# Shaping an antibody against TsaE

Our target is TsaE, the tRNA threonylcarbamoyladenosine biosynthesis protein: MNFGSHETTGPDQTRHIGNTLGKTLSGGEVLAITGDLGAGKTCLIQGIAQGLGIASSDITSPTFTLIHEHEGRIPLFHIDLYRLEKPTEVEAIGLEEYFSRDGVTAIEWAERATPLLPQNRVDITLSHEGGNNRRITITKKGEL

Our starting binder is an antibody Fv: VH: EVTLKESGPALVKPTQTLTLTCTFSGFSLSEPNGEVGWIRQPPGKALEWLANILWVDVEFYNPSLKNRLTISKDTSKNQVVLTMTNMDPVDTATYYCARFTKEGFDVWGQGTMVTVSS VL: DIQMTQSPSSLSASVGDRVTITCLASEDVDGRLAWYQQKPGKAPKLLIYAADNLESGVPSRFSGSGSGTDYTLTISSLQPEDFATYYCQQGMSGSLTFGGGTKVEIK

Folding the sequences together gives this model.
Amino acid sequence: MNFGSHETTGPDQTRHIGNTLGKTLSGGEVLAITGDLGAGKTCLIQGIAQGLGIASSDITSPTFTLIHEHEGRIPLFHIDLYRLEKPTEVEAIGLEEYFSRDGVTAIEWAERATPLLPQNRVDITLSHEGGNNRRITITKKGEL
Amino acid sequence: EVTLKESGPALVKPTQTLTLTCTFSGFSLSEPNGEVGWIRQPPGKALEWLANILWVDVEFYNPSLKNRLTISKDTSKNQVVLTMTNMDPVDTATYYCARFTKEGFDVWGQGTMVTVSS
Amino acid sequence: DIQMTQSPSSLSASVGDRVTITCLASEDVDGRLAWYQQKPGKAPKLLIYAADNLESGVPSRFSGSGSGTDYTLTISSLQPEDFATYYCQQGMSGSLTFGGGTKVEIK
């Protein structure tokens, strides 16, 4: 996995970082993705999906439906918590069921699920750096 | 084939509570990503979203109407029920239920006209 | 609550014309925008979801574009059956809002 800080100047570079990460995933990983609106979270997940053999054009934000499932070399469970403001609403989704399945769980707006996230996970933070520049930080939480 | 149909009274008096039932087939709210919403349209006016209910026990409400709306489901009957309290003549509209999937309301009922008058 | 400003409110065009309808959101909706067609006396019909994805069965002359706060529905060659009112709808938050609508009249 490409842990550490990365800088990007556009969506192609963000997708490339995601693709590099996606190629290293073996199943069971939880990717907790945080960042402000427009920071490139869905674009990063498009890259991750490419690394799993999923067409990036199949990846749209599941803000309306909350959860999209995709078939790749391992399953991708793409979750967007933006619509959920209350902890009880997030609990009602049953996120833990996805963590136990043999696939990758990628969660946008993951800060809304903090008490439910597994201790062993990958945290990915996207931030604005002025203009079209972004910083993407990939950090392992818990044991490797 | 997915279908939805609204049912309820055509006429309601001011201050009464409106209860509308959406009966649907071809999908289930017990499956992941199942979601049903209610939208209304006053005659000659724009669409106004009212509420959605998900396959999990989560409901979303239009914030301007939240205190007047309750949405519930009976998954065994494939029904969603909307209740709106304290009806007023400005609430006269066609009321639609619709399936919400992926990125929008992809299948709509035919709508039911509700008139609120004395 | 995110306000959607649709423009124009109405337009008249000839068969074969390129028609453009815009929606301006009061806040960034990050592509979480749908377009609907509604004919008189009928329920709305989904045309475009997630800003630029064509719903199954919708003719290819319809397309969506835009990002951030600015979104556009385009009809590349207007047909007689395209007489209708068009609505945009944002779903950025748990609260959905529709635009005011654009009535398209065929000359």

Each chain is numbered sequentially, without an antibody numbering scheme. Binder residues are labelled heavy or light, and all others belong to the target. Every structure and outcome here is computed, not measured.

The site is mostly loops. In the starting model, heavy Phe100, heavy Glu103 and light Leu96 gather around the target's Phe64, while heavy Leu54 and heavy Trp55 rest on Leu66. There are two salt bridges, from heavy Glu35 to Arg83 and from light Arg32 to Asp80. This design is our first running best.

## Round 1

We swap heavy asparagine 33 to lysine, heavy threonine 101 to tyrosine and light arginine 32 to histidine. Together they seem to matter little for predicted binding, so we keep the start.

Light His32 still touches Thr63 but lacks the arginine's hydrogen bonds and salt bridge. Heavy Lys33 gives up a hydrogen bond to the Ile67 backbone, while heavy Trp55 trades its Leu66 contact for a bond to the Thr65 backbone. The contacts don't explain why so much loss costs so little.

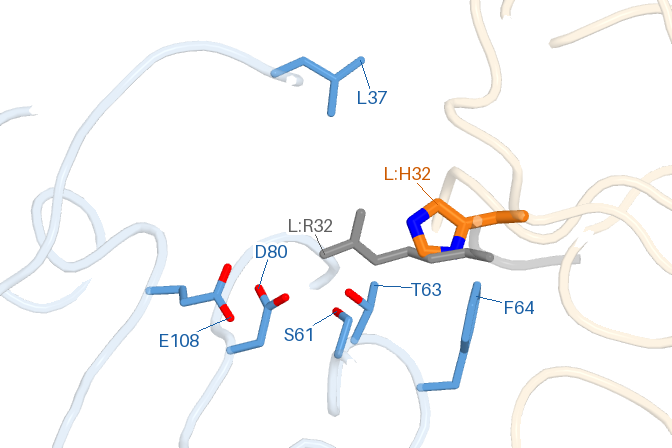
Light arginine 32 to histidine near Thr63 and Asp80, with the old side chain gray, the new one orange and target residues blue. Dashes in these pictures mark polar contacts in a single prediction; the text goes by what most predictions agree on, which may be fewer bonds.

## Round 2

Next come heavy leucine 54 to tyrosine, heavy phenylalanine 60 to serine and light glutamine 90 to proline. Their predicted affinity trails that of the running best.

The variant cannot be placed reliably on the target, so we reason from the old contacts. Serine probably cannot replace a ring lying against Arg83 and Leu84, tyrosine may crowd Leu66, and proline may distort its loop.

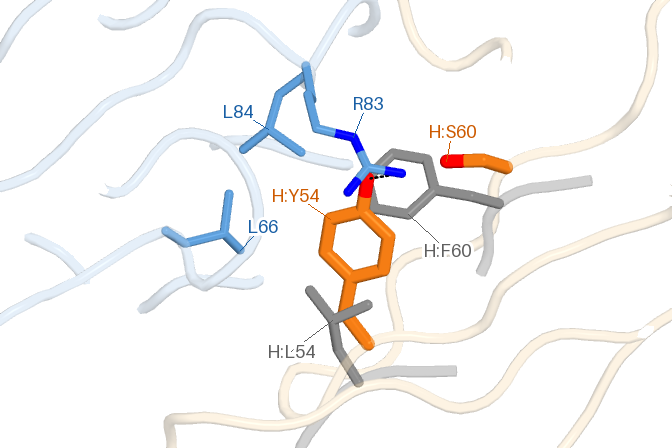
Heavy leucine 54 to tyrosine and heavy phenylalanine 60 to serine, with Leu66, Arg83 and Leu84.

## Round 3

Now take heavy phenylalanine 60 to serine, heavy threonine 101 to glutamate and heavy glutamate 103 to methionine. Set against the running best, this variant is predicted to bind more weakly.

Its position on the target is again uncertain. Losing the ring at heavy 60 is a suspect shared with round 2, but heavy Glu103 also has a contact to lose, with Phe64, and we cannot divide the blame.

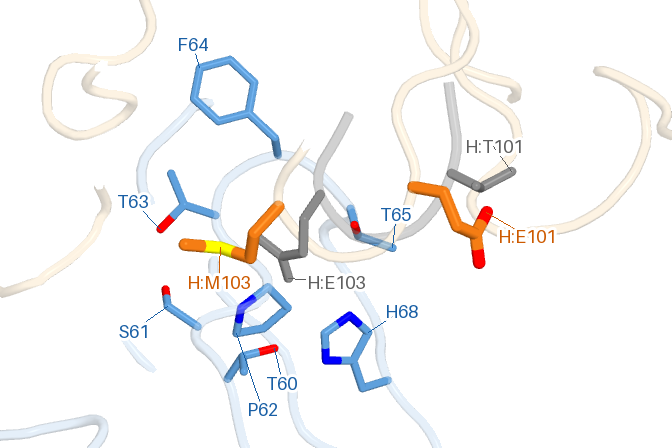
Heavy glutamate 103 to methionine and heavy threonine 101 to glutamate, near Phe64 and Thr65.

## Round 4

Carrying heavy aspartate 57 to tyrosine, heavy phenylalanine 100 to tyrosine and light glutamine 90 to arginine, the binder is expected to bind worse than the running best.

No dependable complex emerges. In the starting design, heavy Phe100 presses on Phe64 and light Gln90 grazes it. A hydroxyl or a charge near that greasy ring may be hard to accommodate, since burying polar groups costs them their water.

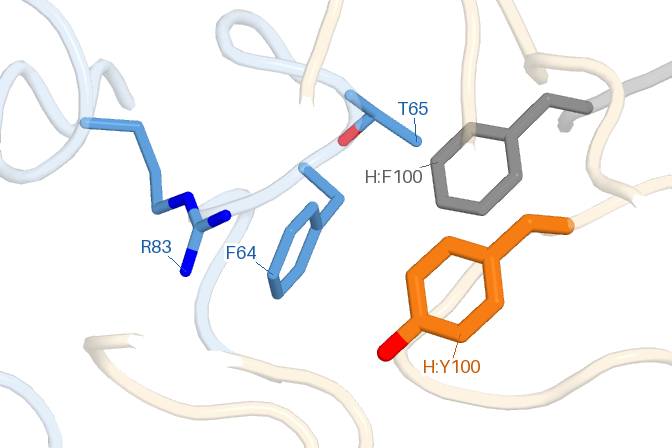
Heavy phenylalanine 100 to tyrosine, with Phe64, Thr65 and Arg83.

## Round 5

We try heavy leucine 54 to arginine, light aspartate 28 to lysine and light asparagine 53 to arginine. Predicted binding moves downward, and the start remains our running best.

All three add positive charge, and two replace residues that lean on target leucines: heavy Leu54 on Leu66 and light Asp28 on Leu37. Arginine may suit the Leu66 patch poorly, though the model is too uncertain to show new contacts.

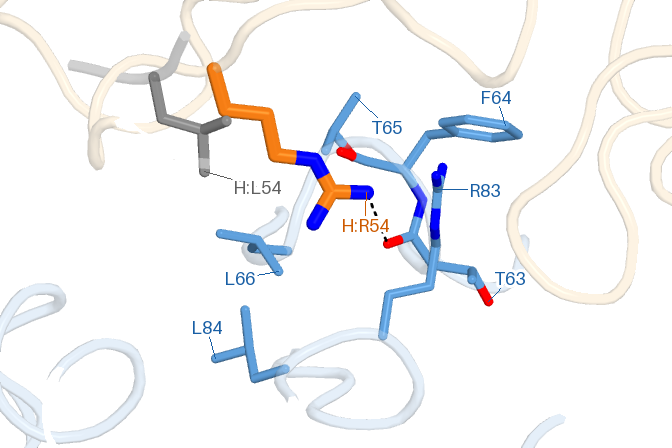
Heavy leucine 54 to arginine, with Phe64, Leu66 and Arg83.

## Round 6

The swaps are heavy lysine 102 to asparagine, light arginine 32 to alanine and light glutamine 89 to isoleucine. The outcome is a predicted gain in binding, and all three go forward.

Where the lysine only brushes Thr65, heavy Asn102 settles against Thr65 and His68. Heavy Trp55 also picks up Ile93. Light Ala32 touches Pro62 but forfeits the Asp80 salt bridge, and light Ile89 makes no lasting target contact. The gain belongs to the trio, and it need not mean that each member helps.

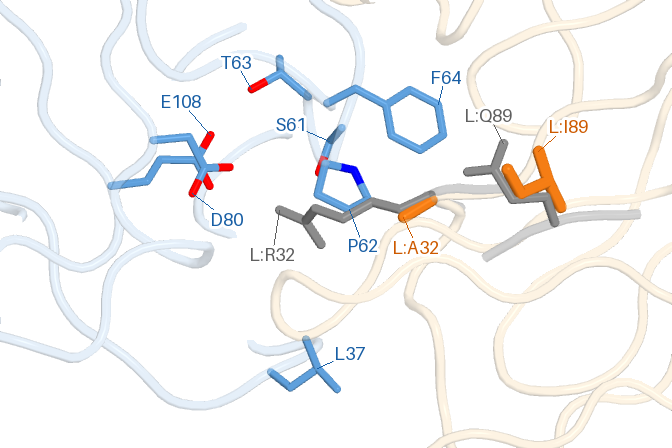
Light arginine 32 to alanine and light glutamine 89 to isoleucine, with Pro62, Phe64 and Asp80.

## Round 7

Here is a single swap, heavy asparagine 102 to glutamate. It seems to make little difference to modelled binding, so asparagine stays.

Glutamate keeps the His68 contact and loses Thr65. Apparently this position tolerates a negative charge and does not strictly need asparagine.

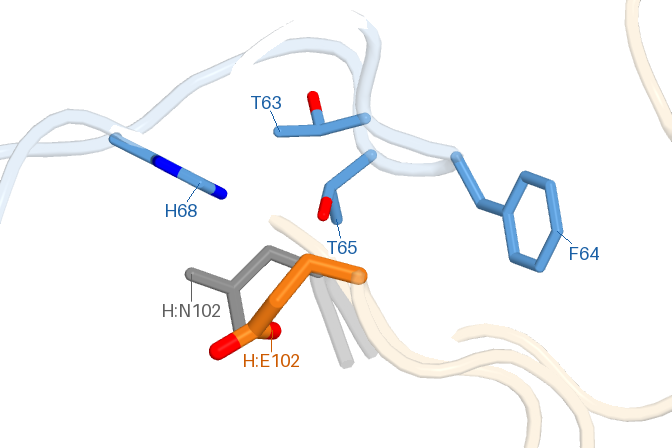
Heavy asparagine 102 to glutamate, beside Thr65 and His68.

## Round 8

We combine heavy leucine 54 to tyrosine, heavy asparagine 102 to serine and light valine 29 to lysine. The computed affinity falls far short of the running best.

We have no trustworthy structure to inspect. Tyrosine may again be too bulky beside Leu66, and serine may be too short to span Thr65 and His68. Light Val29 hardly meets the target, so any harm there might come through the shape of its loop.

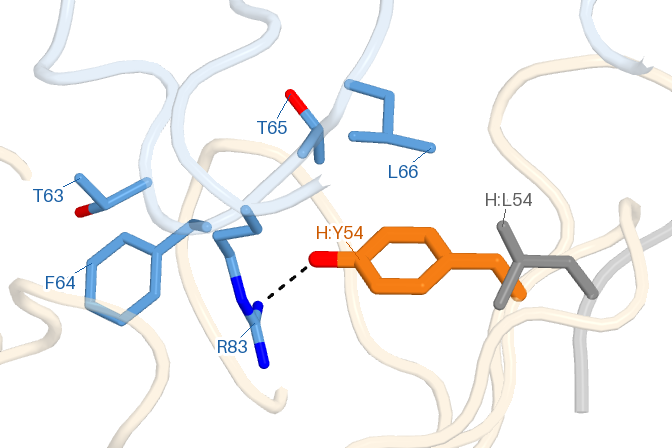
Heavy leucine 54 to tyrosine, with Thr65, Leu66 and Arg83.

## Round 9

Consider heavy asparagine 33 to tryptophan, light aspartate 30 to serine and light asparagine 53 to leucine. Compared with the running best, the variant is predicted to bind less tightly.

Heavy Trp33 spreads across Thr65, Ile67, His68 and Glu69, but loses asparagine's hydrogen bond to the Ile67 backbone. Light Ser30 gives up close contact with Leu37 and Pro62, and heavy Trp55 leaves Ile93. The large ring's wider reach apparently fails to repay those losses.

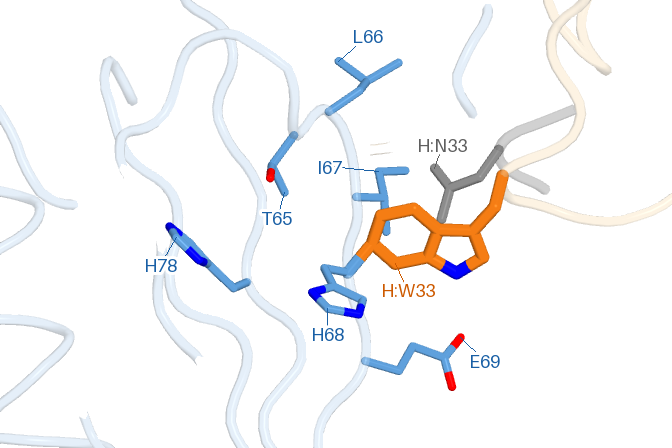
Heavy asparagine 33 to tryptophan, with Thr65, Ile67, His68 and Glu69.

## Round 10

With just light alanine 32 to arginine, the binder is predicted to bind better than the running best, and we keep the swap.

Alanine reaches only Pro62. Arginine also lies along Phe64 and Tyr82, hydrogen bonds to the Thr63 backbone and restores the Asp80 salt bridge. Its long stem and charged tip plausibly suit a spot that offers both rings and an acid. This suggests that the round 6 gain comes from one or both of the other swaps, despite the alanine.

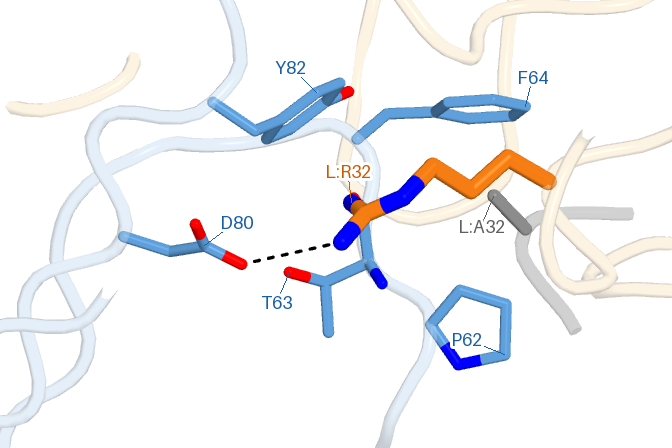
Light alanine 32 to arginine, with Pro62, Thr63, Phe64, Asp80 and Tyr82.

## Round 11

Now we make heavy phenylalanine 60 to tryptophan, light methionine 92 to phenylalanine and light glycine 94 to glutamine. Predicted binding moves upward, and this becomes the running best.

Heavy Trp60 keeps Arg83 and adds Leu84 and Glu89, hydrogen bonding to the latter. Unlike phenylalanine, tryptophan has a ring NH to donate. Light Phe92 keeps Leu37 and Tyr82 and reaches Trp109. Where glycine scarcely meets Arg83, light Gln94 bonds to that residue's backbone and to Glu89, and rests on Glu85. Each swap adds contacts, so none earns the credit alone.

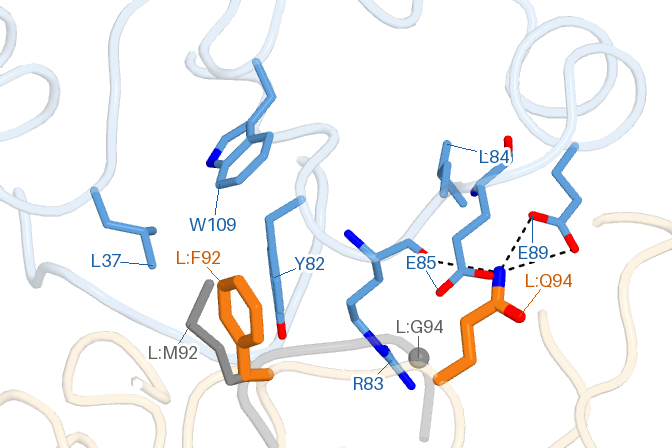
Light methionine 92 to phenylalanine and light glycine 94 to glutamine, with Tyr82, Arg83, Glu89 and Trp109.

## Round 12

We swap heavy leucine 54 to tyrosine, heavy asparagine 102 to arginine and heavy glutamate 103 to aspartate. The result is a large predicted loss of binding.

In the running best, heavy Asn102 now fits against Thr63 and Thr65, its backbone hydrogen bonded to that of Phe64. Arginine could upset that fit, and tyrosine at heavy 54 is a recurring suspect. With no convincing placement for the variant, both ideas remain guesses.

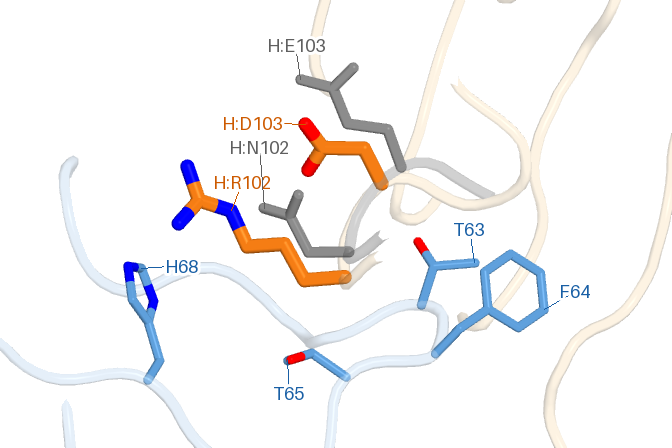
Heavy asparagine 102 to arginine and heavy glutamate 103 to aspartate, near Thr63, Phe64 and Thr65.

## Round 13

Next are heavy leucine 54 to isoleucine, light arginine 32 to glycine and light leucine 33 to methionine. They seem to hurt predicted binding, so we drop them.

Heavy 54 and light 33 only skim the target, before and after. Light Gly32, however, loses the salt bridge, the Thr63 hydrogen bond and nearly all the packing. Other contacts reshuffle, and heavy Trp60 loses its bond to Glu89. Given round 10, the missing arginine is the likeliest cause.

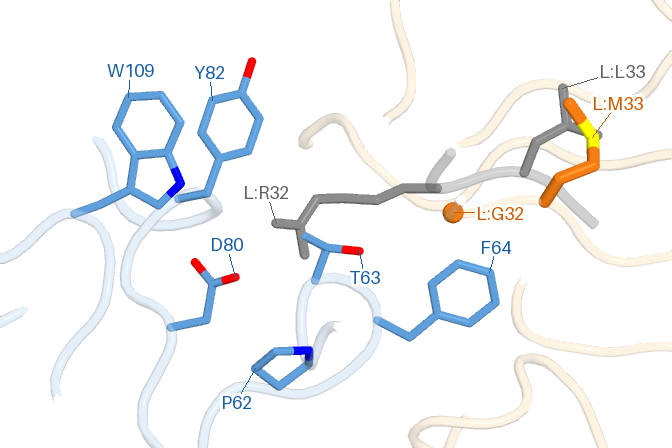
Light arginine 32 to glycine and light leucine 33 to methionine, with Thr63, Phe64, Asp80 and Tyr82.

## Round 14

We try heavy valine 58 to leucine, light glycine 31 to arginine and light tyrosine 49 to asparagine. The expected affinity roughly equals that of the running best, which stays.

Heavy Leu58 keeps Glu89 and reaches Ala92, while neither new light residue engages the target consistently. A little extra packing seems to buy nothing in this combination.

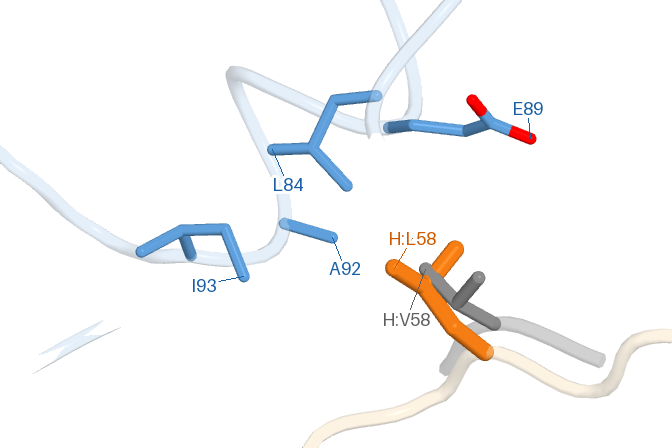
Heavy valine 58 to leucine, near Glu89 and Ala92.

## What TsaE wants from a binder

The best design overall comes from round 11: VH: EVTLKESGPALVKPTQTLTLTCTFSGFSLSEPNGEVGWIRQPPGKALEWLANILWVDVEWYNPSLKNRLTISKDTSKNQVVLTMTNMDPVDTATYYCARFTNEGFDVWGQGTMVTVSS VL: DIQMTQSPSSLSASVGDRVTITCLASEDVDGRLAWYQQKPGKAPKLLIYAADNLESGVPSRFSGSGSGTDYTLTISSLQPEDFATYYCIQGFSQSLTFGGGTKVEIK

It is predicted to bind far better than the start, with a confidently modelled interface. Its new residues are heavy Trp60, heavy Asn102, light Ile89, light Phe92 and light Gln94.

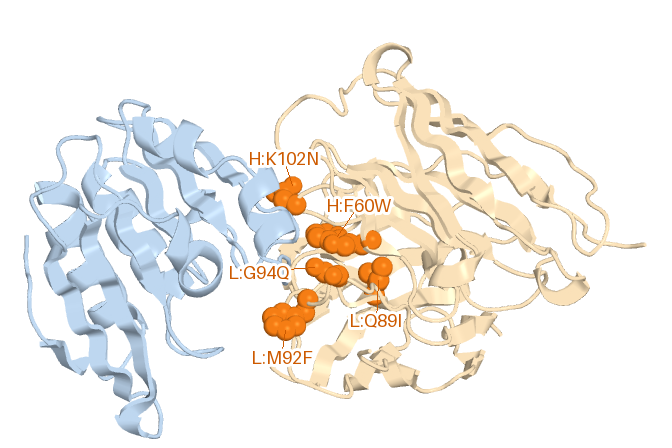
The whole final complex, with the target pale blue, the binder pale orange and side chains that differ from the start as orange spheres.

The predictions favor a binder that encloses Phe64, with a ring at heavy 100 and arginine at light 32 reaching on to Asp80. That arginine beats alanine in a direct comparison, although histidine is tolerated in one combination. Nearby, asparagine and glutamate serve about equally at heavy 102, heavy Asn33 bonds to the Ile67 backbone, and heavy Trp55 covers Leu66, Ile67 and Ile93.

From Tyr82 to Glu89, the predictions favor rings and hydrogen bond donors together: heavy Trp60, light Phe92 and light Gln94, alongside an acid at heavy 35 for Arg83.

The warnings are less certain, because they come from combined swaps. The predictions lean against tyrosine or arginine at heavy 54, serine at heavy 60, glycine at light 32, and trading the hydrogen bond at heavy 33 for tryptophan's bulk.